# Mutating a minibinder against adenosylmethionine decarboxylase

The target was adenosylmethionine decarboxylase from Pseudomonadota.

Target sequence: MDGLHLCAEWHDCAATALLRDRDTLREAGVRAAREAGLSVVGEVFHAFPEPGGVTGVVLLAESHLALHTWPELAAVTLDVYVCNRSGDHSRQARQVLATLRAMLSPARVEEREIMRGALGRPPAVPPASPA

Starting binder: GYVYVFLETKRPGEEPEVEMISDNFPNAPHAKLSDFSEDEILFEHTFEDEYGNIFTLYIVKPN

Predicted structure:
């Protein structure tokens, strides 16, 4: 198994002001990845004017985290994709998801795990450590 | 509405490669960055890592 894709839809999030807060979401995404032991290559977070909301990506070595917030729906969608070709990162992916879920405090959760064959696709970024 | 995220990667000595990296749209129509007009590309940010790879992230929201 070459990769794990965690897909989350979080509803009725109690922290509605946070869903518009690009800088706090950016800091939280980066911190969650680093605390899980994943290497951050870069990030981009964009706040939409109307009706508000944030789309953010944290690029990781061979991996990524993407989130979209919907403050008008009190909802968040989240992707965590990790490549496991160089090691097992599934625990770290689940830790990132759990950290962000705790921060956003959804009342209703729909989450899926998708096992993905990487099928020869090179990583988008180099590994954090050379072989 | 859909929001797409594209990643363009240019490795040293190689041609740029563009891919859609948000997999939360598993049944989304196949799309290329070139399918969208410039007013649909809401944000673009370019950065370089320590290995000389150049990355550009695009946030796209179709009209």
């Amino acid at each position: 198994m070459d990769g794990l894709h965690l897909c989350a839809e979080w509803h009725d999030c109690a922290a509605t002001a946070l869903l518009r807060d690009r800088d706090t979401l950016r800091e939280a995404g980066v911190r969650a990845a680093r605390e899980a032991g994943l290497s951050v290559v870069g990030e981009v977070f964009h706040a939409f004017p109307e009706p508000g909301g944030v789309t953010g990506v944290v690029l990781l070595a061979e991996s990524h985290l993407a989130l979209h917030t919907w403050p008008e729906l009190a909802a968040v969608t989240l992707d965590v994709y990790v490549c496991n070709r160089s090691g097992d990162h599934s625990r770290q992916a689940r830790q990132v998801l759990a950290t962000l879920r705790a921060m956003l405090s959804p009342a209703r959760v729909e989450e899926r795990e998708i096992m993905r064959g990487a099928l020869g696709r090179p990583p988008a970024v180099p590994p954090a450590s050379p072989a | 509405g859909y929001v797409y995220v594209f990643l363009e990667t240019k490795r040293p000595g190689e041609e740029p490669e563009v891919e859609m990296i948000s997999d939360n749209f598993p049944n989304a129509p196949h799309a290329k960055l070139s399918d969208f007009s410039e007013d649909e590309i809401l944000f673009e940010h370019t950065f370089e890592d320590e290995y000389g790879n150049i990355f550009t992230l695009y946030i796209v929201k179709p009209n």

All structures and outcomes here were computed rather than measured, with binding judged from models of each complex.

## Leu57Val

The binder's Leu57, on its fourth strand, rested against the target's Val57. The bottom line on Leu57Val was improved predicted binding, making this variant the incumbent.

The valine touched both Val44 and Val57 of the target. The binder shifted, losing Ile21's backbone hydrogen bond to target His64 but bringing Asn24 against target His68 and Trp70. The shorter side chain may have allowed a better seating.

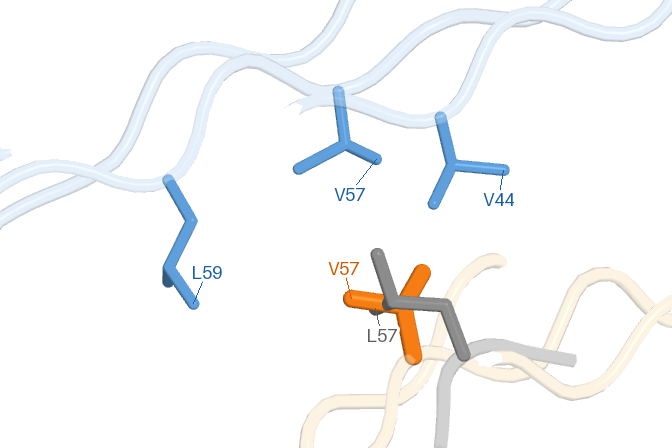
Leu57Val, with the old side chain gray, the new one orange, and target Val44, Val57 and Leu59 blue. Throughout, dashed lines are the polar contacts of just the one model drawn; the description keeps to bonds found in a majority of the models.

## Val5Phe/Phe47Asn

Val5, on the binder's first strand, touched target Val57, while Phe47, on the third, covered target Gly42, Glu43, Val44 and Leu59. In the predictions, Val5Phe/Phe47Asn fell far short of the incumbent.

No reliable pose emerged. Crowding at position 5 and loss of the aromatic cover at 47 were both plausible causes.

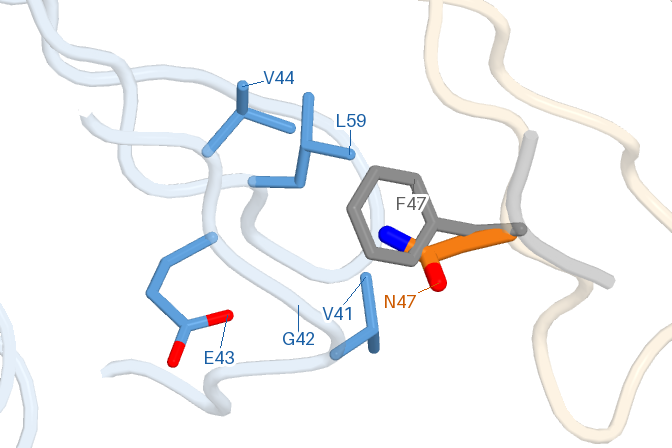
Phe47Asn with target Val41, Gly42, Glu43, Val44 and Leu59.

## Val5Ser/Asp23Gln

Binder Val5 leaned on target Val57, and Asp23, on the second strand, grazed target His68 and Thr77. The modelled complex suggested that Val5Ser/Asp23Gln loosened binding relative to the incumbent.

Ser5 hydrogen-bonded to target His68, and Gln23 to target Arg112 and, through its backbone, Asp79. But the binder moved, pulling Asn24 off target His68 and Trp70. The new bonds apparently did not repay what was lost.

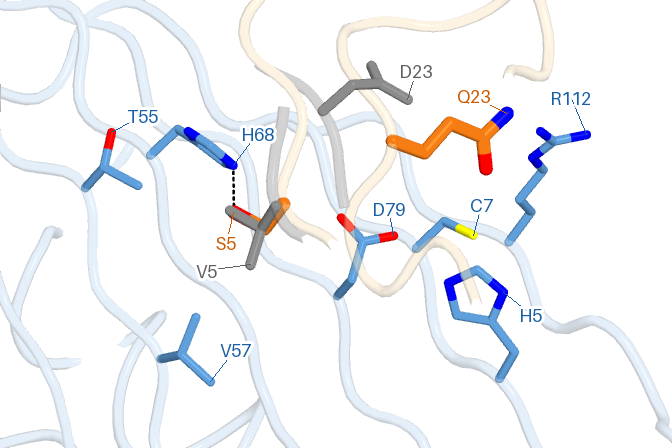
Val5Ser/Asp23Gln with target Val57, His68, Asp79 and Arg112.

## Asp23Ala

This mutation trimmed binder Asp23, which only brushed target His68 and Thr77. Asp23Ala was predicted to be a far better binder and became the incumbent.

Alanine made equally little contact, but binder Asn24 gained a backbone hydrogen bond to target Thr77, and binder Ile59 reached target Val44. Burying a carboxylate without a partner is costly, so removing it may have let the adjoining loop settle.

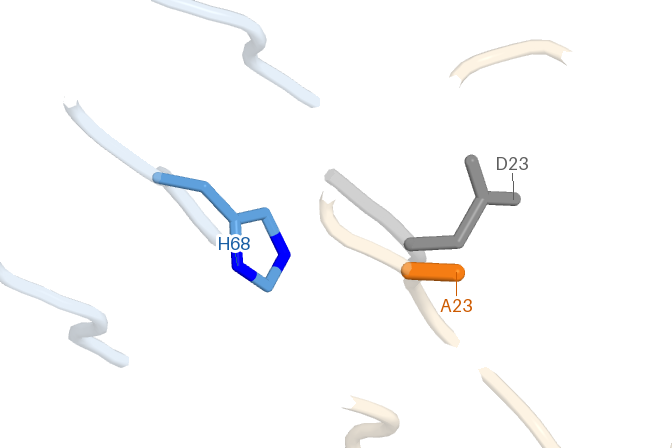
Asp23Ala beside target His68.

## Ala23Ile/Lys61Met

Binder Ala23 skimmed target His68 and Thr77, and Lys61, near the binder's C-terminus, lay against target Phe48. With Ala23Ile/Lys61Met, much predicted affinity was lost.

Met61 kept the Phe48 contact. Ile23 made a backbone hydrogen bond to target Asp79 in a shifted pose that broke Asn24's bond to target Thr77. Bulk at 23 seemed the likelier culprit, though neither mutation was tested alone.

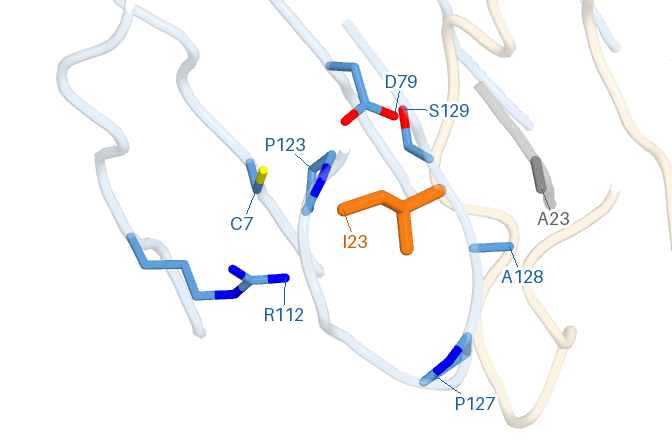
Ala23Ile with target residues including Cys7, Asp79 and Arg112.

## Phe43Ala/His45Lys

On the binder's third strand, Phe43 touched target His46 and His45 touched target Val44. The computed verdict on Phe43Ala/His45Lys was improved binding, and both mutations were carried forward.

Lys45 stayed against Val44 and added a salt bridge to target Glu43. Ala43 gave up His46, which binder Leu42 picked up. Charge pairing or repacking could have helped, but their contributions could not be separated.

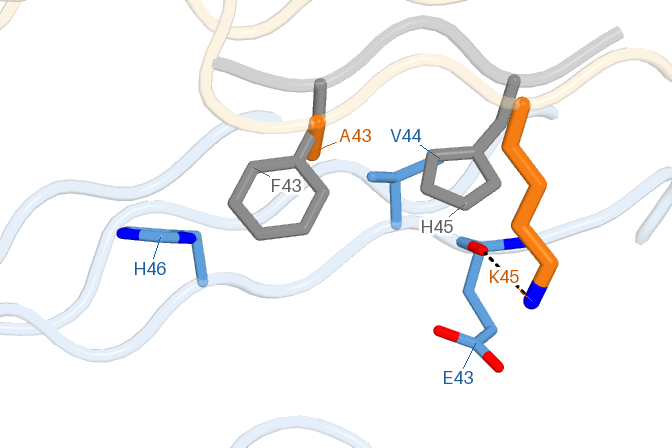
Phe43Ala/His45Lys with target Glu43, Val44 and His46.

## Asn24Ser/Phe25Asp

In the loop after the binder's second strand, Asn24 touched target His68 and Trp70 and made its backbone bond to Thr77, while Phe25 also touched Trp70. Asn24Ser/Phe25Asp roughly matched the incumbent in the predictions and was not kept.

Ser24 preserved asparagine's contacts and added a backbone hydrogen bond to target Trp70, while Asp25 found no lasting partner. A small polar residue seemed an adequate substitute at 24.

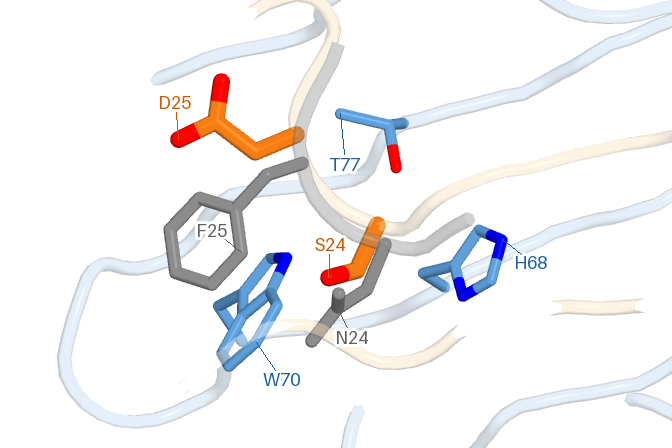
Asn24Ser/Phe25Asp with target His68, Trp70 and Thr77.

## Ala23Ser

Binder Ala23 had only a glancing contact with target His68. The model suggested that Ala23Ser left binding essentially unchanged, so alanine stayed.

Serine formed a backbone hydrogen bond to His68. It was probably small enough to fit, though the bond brought no evident advantage.

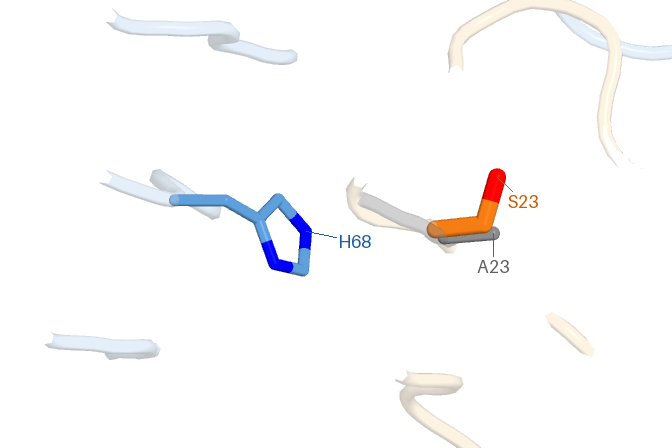
Ala23Ser beside target His68.

## Asn24Met/Lys45Tyr

Binder Asn24 engaged target His68, Trp70 and Thr77, while Lys45 paired with target Glu43 and touched Val44. Asn24Met/Lys45Tyr was predicted to be a far poorer binder than the incumbent.

Met24 retained only Trp70, and Tyr45 only Val44. Losing the backbone bond, the salt bridge or both could explain the drop.

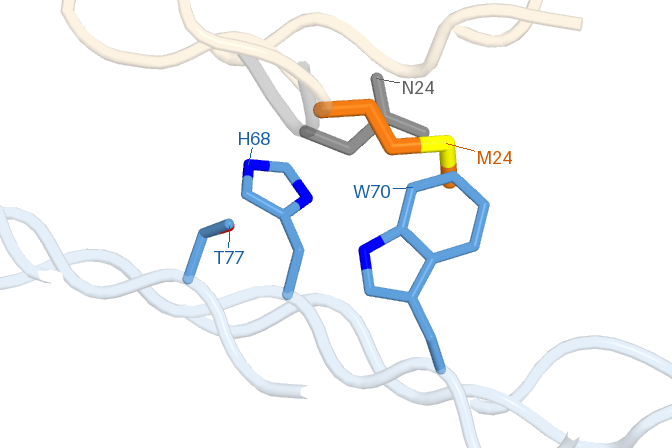
Asn24Met with target His68, Trp70 and Thr77.

## Asn24Phe

Here binder Asn24, nestled among target His68, Trp70 and Thr77, was changed alone. As a result of Asn24Phe, computed affinity fell sharply.

Phenylalanine abandoned those partners for target Glu9, and binder Arg11 ended up near the like-charged target Arg85. The ring was probably too large for the space asparagine had occupied.

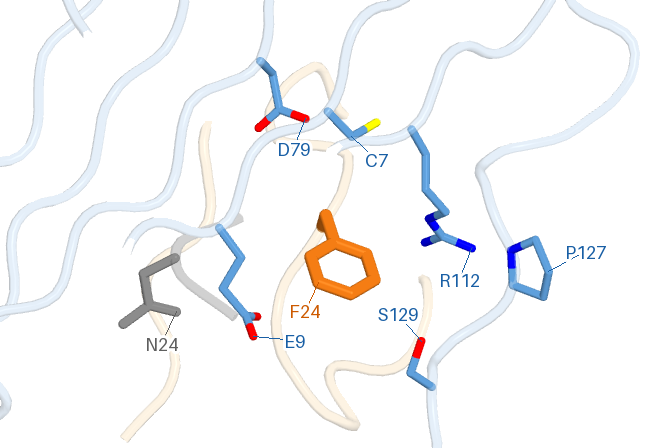
Asn24Phe, with the old binder overlaid on the new pose, near target Cys7, Glu9, Asp79 and Arg112.

## Asn24Val/Lys61Phe

Binder Asn24 held target His68, Trp70 and Thr77, and Lys61 rested on target Phe48. The upshot of Asn24Val/Lys61Phe was much poorer predicted binding.

Both replacements kept their packing partners, but the backbone bond to Thr77 vanished, as did binder Pro26's contact with target Glu9. Valine branches close to the backbone and may have distorted the loop, although Phe61 could have contributed.

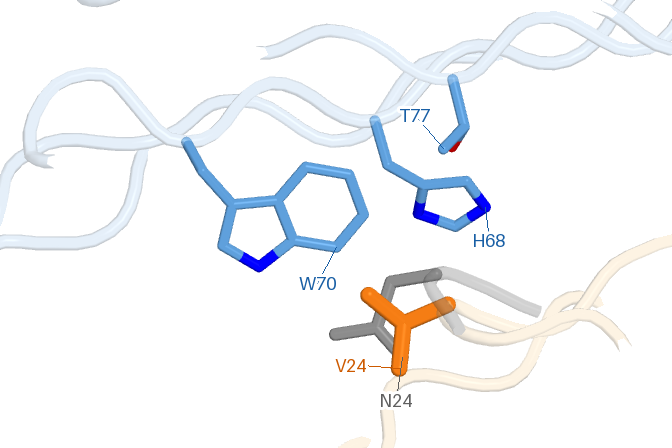
Asn24Val with target His68, Trp70 and Thr77.

## Ala23Asn/Asn24Thr

Binder Ala23 grazed target His68, next to Asn24's contacts with target His68, Trp70 and Thr77. Ala23Asn/Asn24Thr underperformed the incumbent in the predictions.

Neither new residue held a consistent contact with the target. Extra bulk at 23, or threonine's valine-like branching at 24, may have unseated this segment despite both being polar.

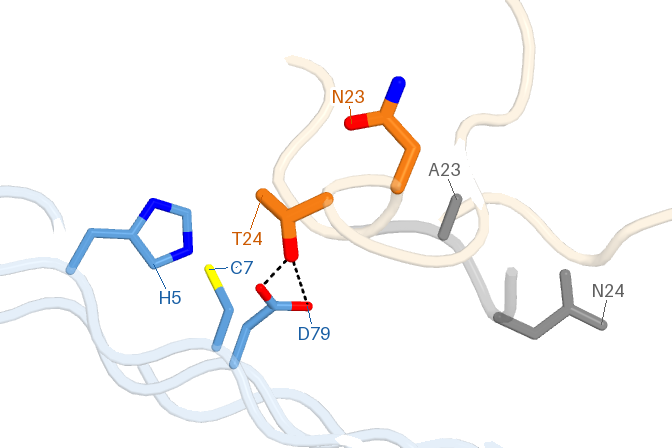
Ala23Asn/Asn24Thr, with the old binder overlaid on the new pose, near target His5, Cys7 and Asp79.

## Ala23Leu/Phe47Arg

Binder Ala23 lightly touched target His68, while Phe47 lay across the target strand from Val41 to Val44. The modelled complex indicated that Ala23Leu/Phe47Arg greatly loosened binding.

Leu23 reached target Cys7 and Asp79. Arg47 touched target Gly42 and Leu59 and hydrogen-bonded to the Glu43 backbone. However, the pose shifted, separating binder Val5 from target Val57 and breaking Asn24's bond to target Thr77. Either a larger residue at 23 or a charge on a mostly nonpolar patch could have displaced the binder.

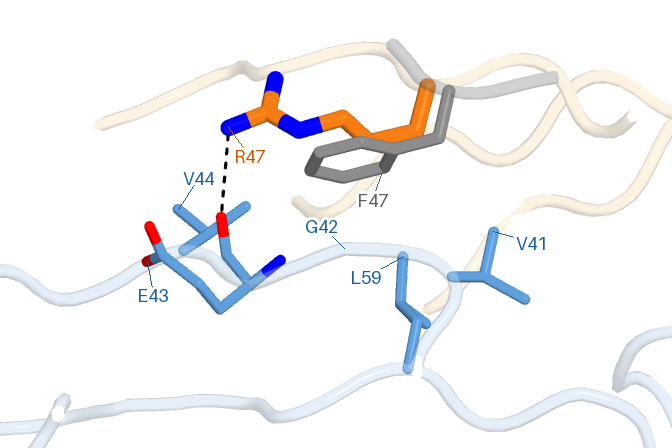
Phe47Arg with target Val41, Gly42, Glu43, Val44 and Leu59.

## Phe25Asp/Leu42Val

Binder Phe25 touched target Trp70, and Leu42, on the third strand, sat against target His46 and Phe48. Phe25Asp/Leu42Val was predicted to bind better and became the incumbent.

Both replacements kept those contacts, and binder Asn24 gained a backbone hydrogen bond to Trp70. That bond had also appeared with Asn24Ser/Phe25Asp, hinting that Asp25 encouraged it. The earlier variant only tied, however, so the gain could not be assigned to either mutation.

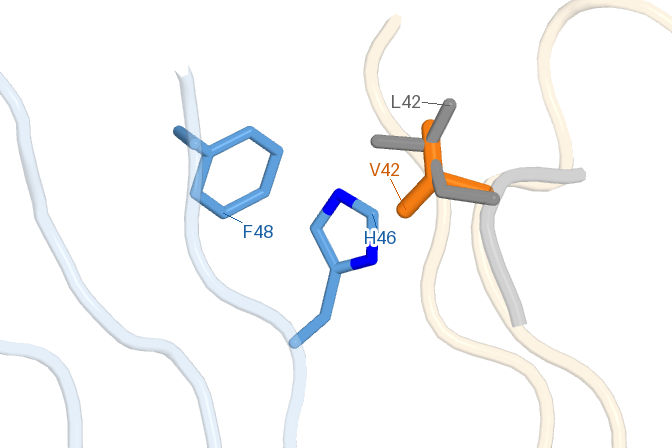
Leu42Val with target His46 and Phe48.

## Met20Arg

Met20, on the binder's second strand, just reached target Pro122. With Met20Arg, predicted affinity was neither gained nor lost, and the incumbent stood.

Arginine found no stable partner, suggesting that this position contributed little to the interface.

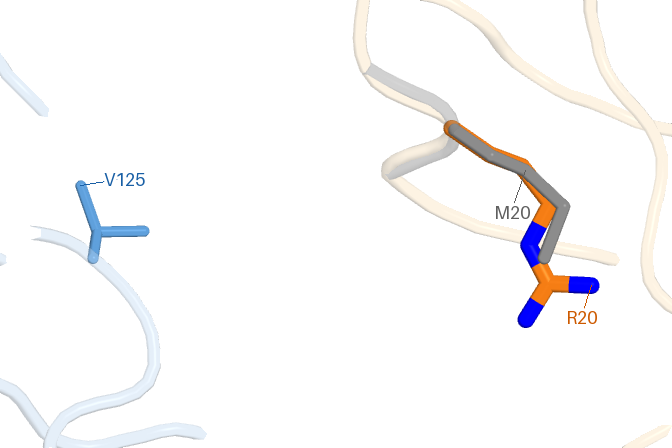
Met20Arg with target Val125.

## Lys32Ser

Lys32 sat in a binder loop without any persistent target contact. The bottom line on Lys32Ser was that predicted binding was unaffected.

Serine made no lasting contact either, presumably because the position lay too far from the target.

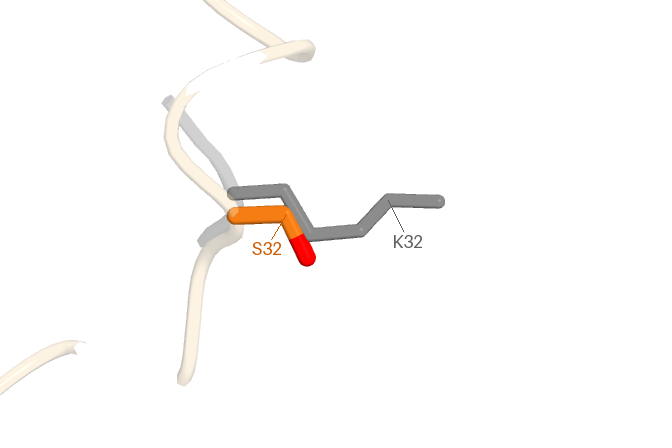
Lys32Ser, with no target residue close enough to draw.

## Met20Leu/Lys45Gln

Binder Met20 brushed target Pro122. Lys45 touched target Val44, though its salt bridge was no longer evident in this incumbent. Met20Leu/Lys45Gln came out about level in the predictions and was set aside.

Leu20 had no regular partner, Gln45 kept Val44, and binder Phe47 lost target Val41. A positive charge at 45 therefore appeared dispensable in this background.

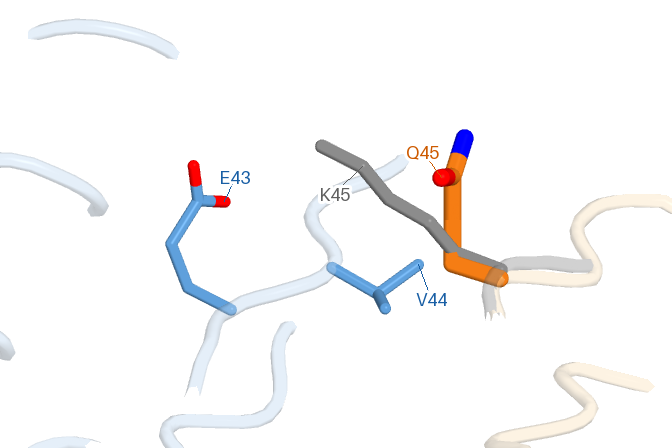
Lys45Gln with target Glu43 and Val44.

## Glu19Leu

Glu19, on the binder's second strand, skirted target Gly120 and Arg121. The model suggested that Glu19Leu did not appreciably change binding, so glutamate stayed.

Leucine made only faint contact with target Arg121 and Pro122, probably too little for its nonpolar surface to matter.

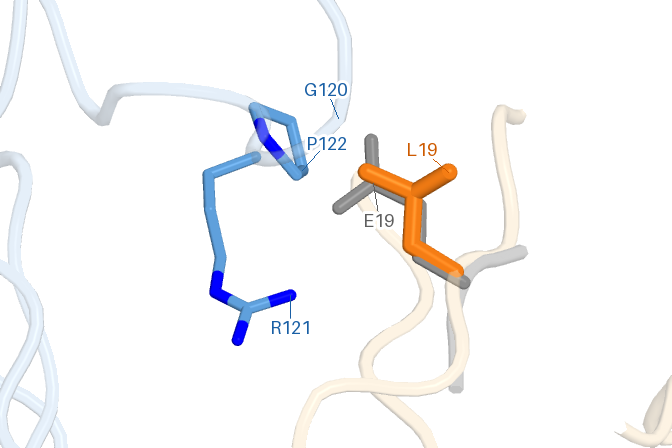
Glu19Leu with target Gly120, Arg121 and Pro122.

## Arg11Met

Arg11, in a binder loop, formed a salt bridge with target Glu62. Arg11Met was predicted to be on par with the incumbent and was not adopted.

Methionine lost the bridge and gained nothing in its place. Salt bridges between loops often compete with water, which may explain why this one counted for little.

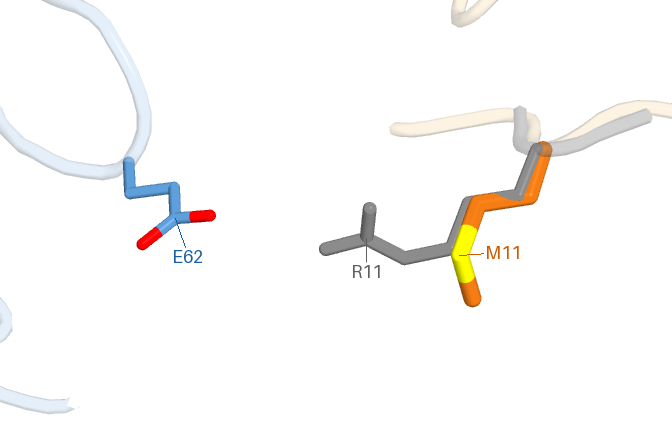
Arg11Met with target Glu62.

## The final design and what the target wants

The best design combined Asp23Ala/Phe25Asp/Leu42Val/Phe43Ala/His45Lys/Leu57Val and was predicted to bind far better than the start, with a confidently modelled interface.

Final binder: GYVYVFLETKRPGEEPEVEMISANDPNAPHAKLSDFSEDEIVAEKTFEDEYGNIFTVYIVKPN

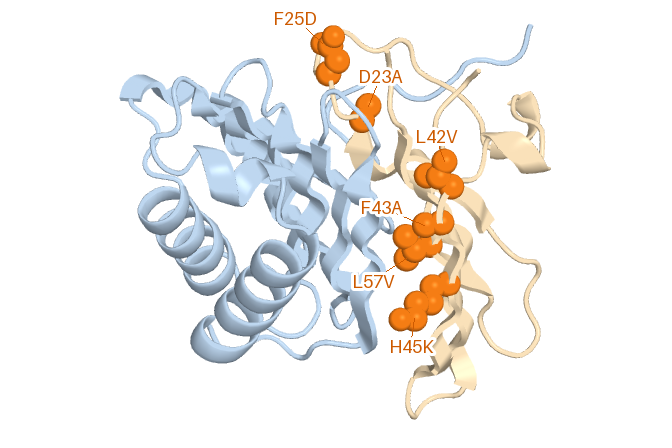
The final complex, with the target pale blue, the binder pale orange and side chains that differ from the start as orange spheres.

The predictions favored a compact nonpolar face against the target's strands. Binder Val5 and Val57 met target Val57, binder Leu7 and Phe55 met target Leu59, and binder Val3, Val42 and Ile59 together covered target Val44, His46, Phe48 and Thr55. Binder Phe47 spanned target Val41 to Val44. Valine beat leucine at binder position 57, while variants replacing Val5 or Phe47 fared worse, though always with another mutation present.

At the more polar end of the site, the models favored close-fitting backbone contacts. Binder Ser22 hydrogen-bonded to target His68 and Asp79, and position 23 did best with a small, uncharged alanine or serine. Position 24 suited asparagine, or serine alongside Asp25, both of which preserved the backbone bond to target Thr77. Every variant with a bulky or branched residue at 23 or 24 lost ground, even when it formed new contacts.

Binder positions 11, 19, 20 and 32 tolerated the mutations tried, and 45 accepted lysine or glutamine. Overall, the predictions favored keeping the nonpolar face intact and avoiding anything that pushed the binder's loop off target His68, Trp70 and Thr77.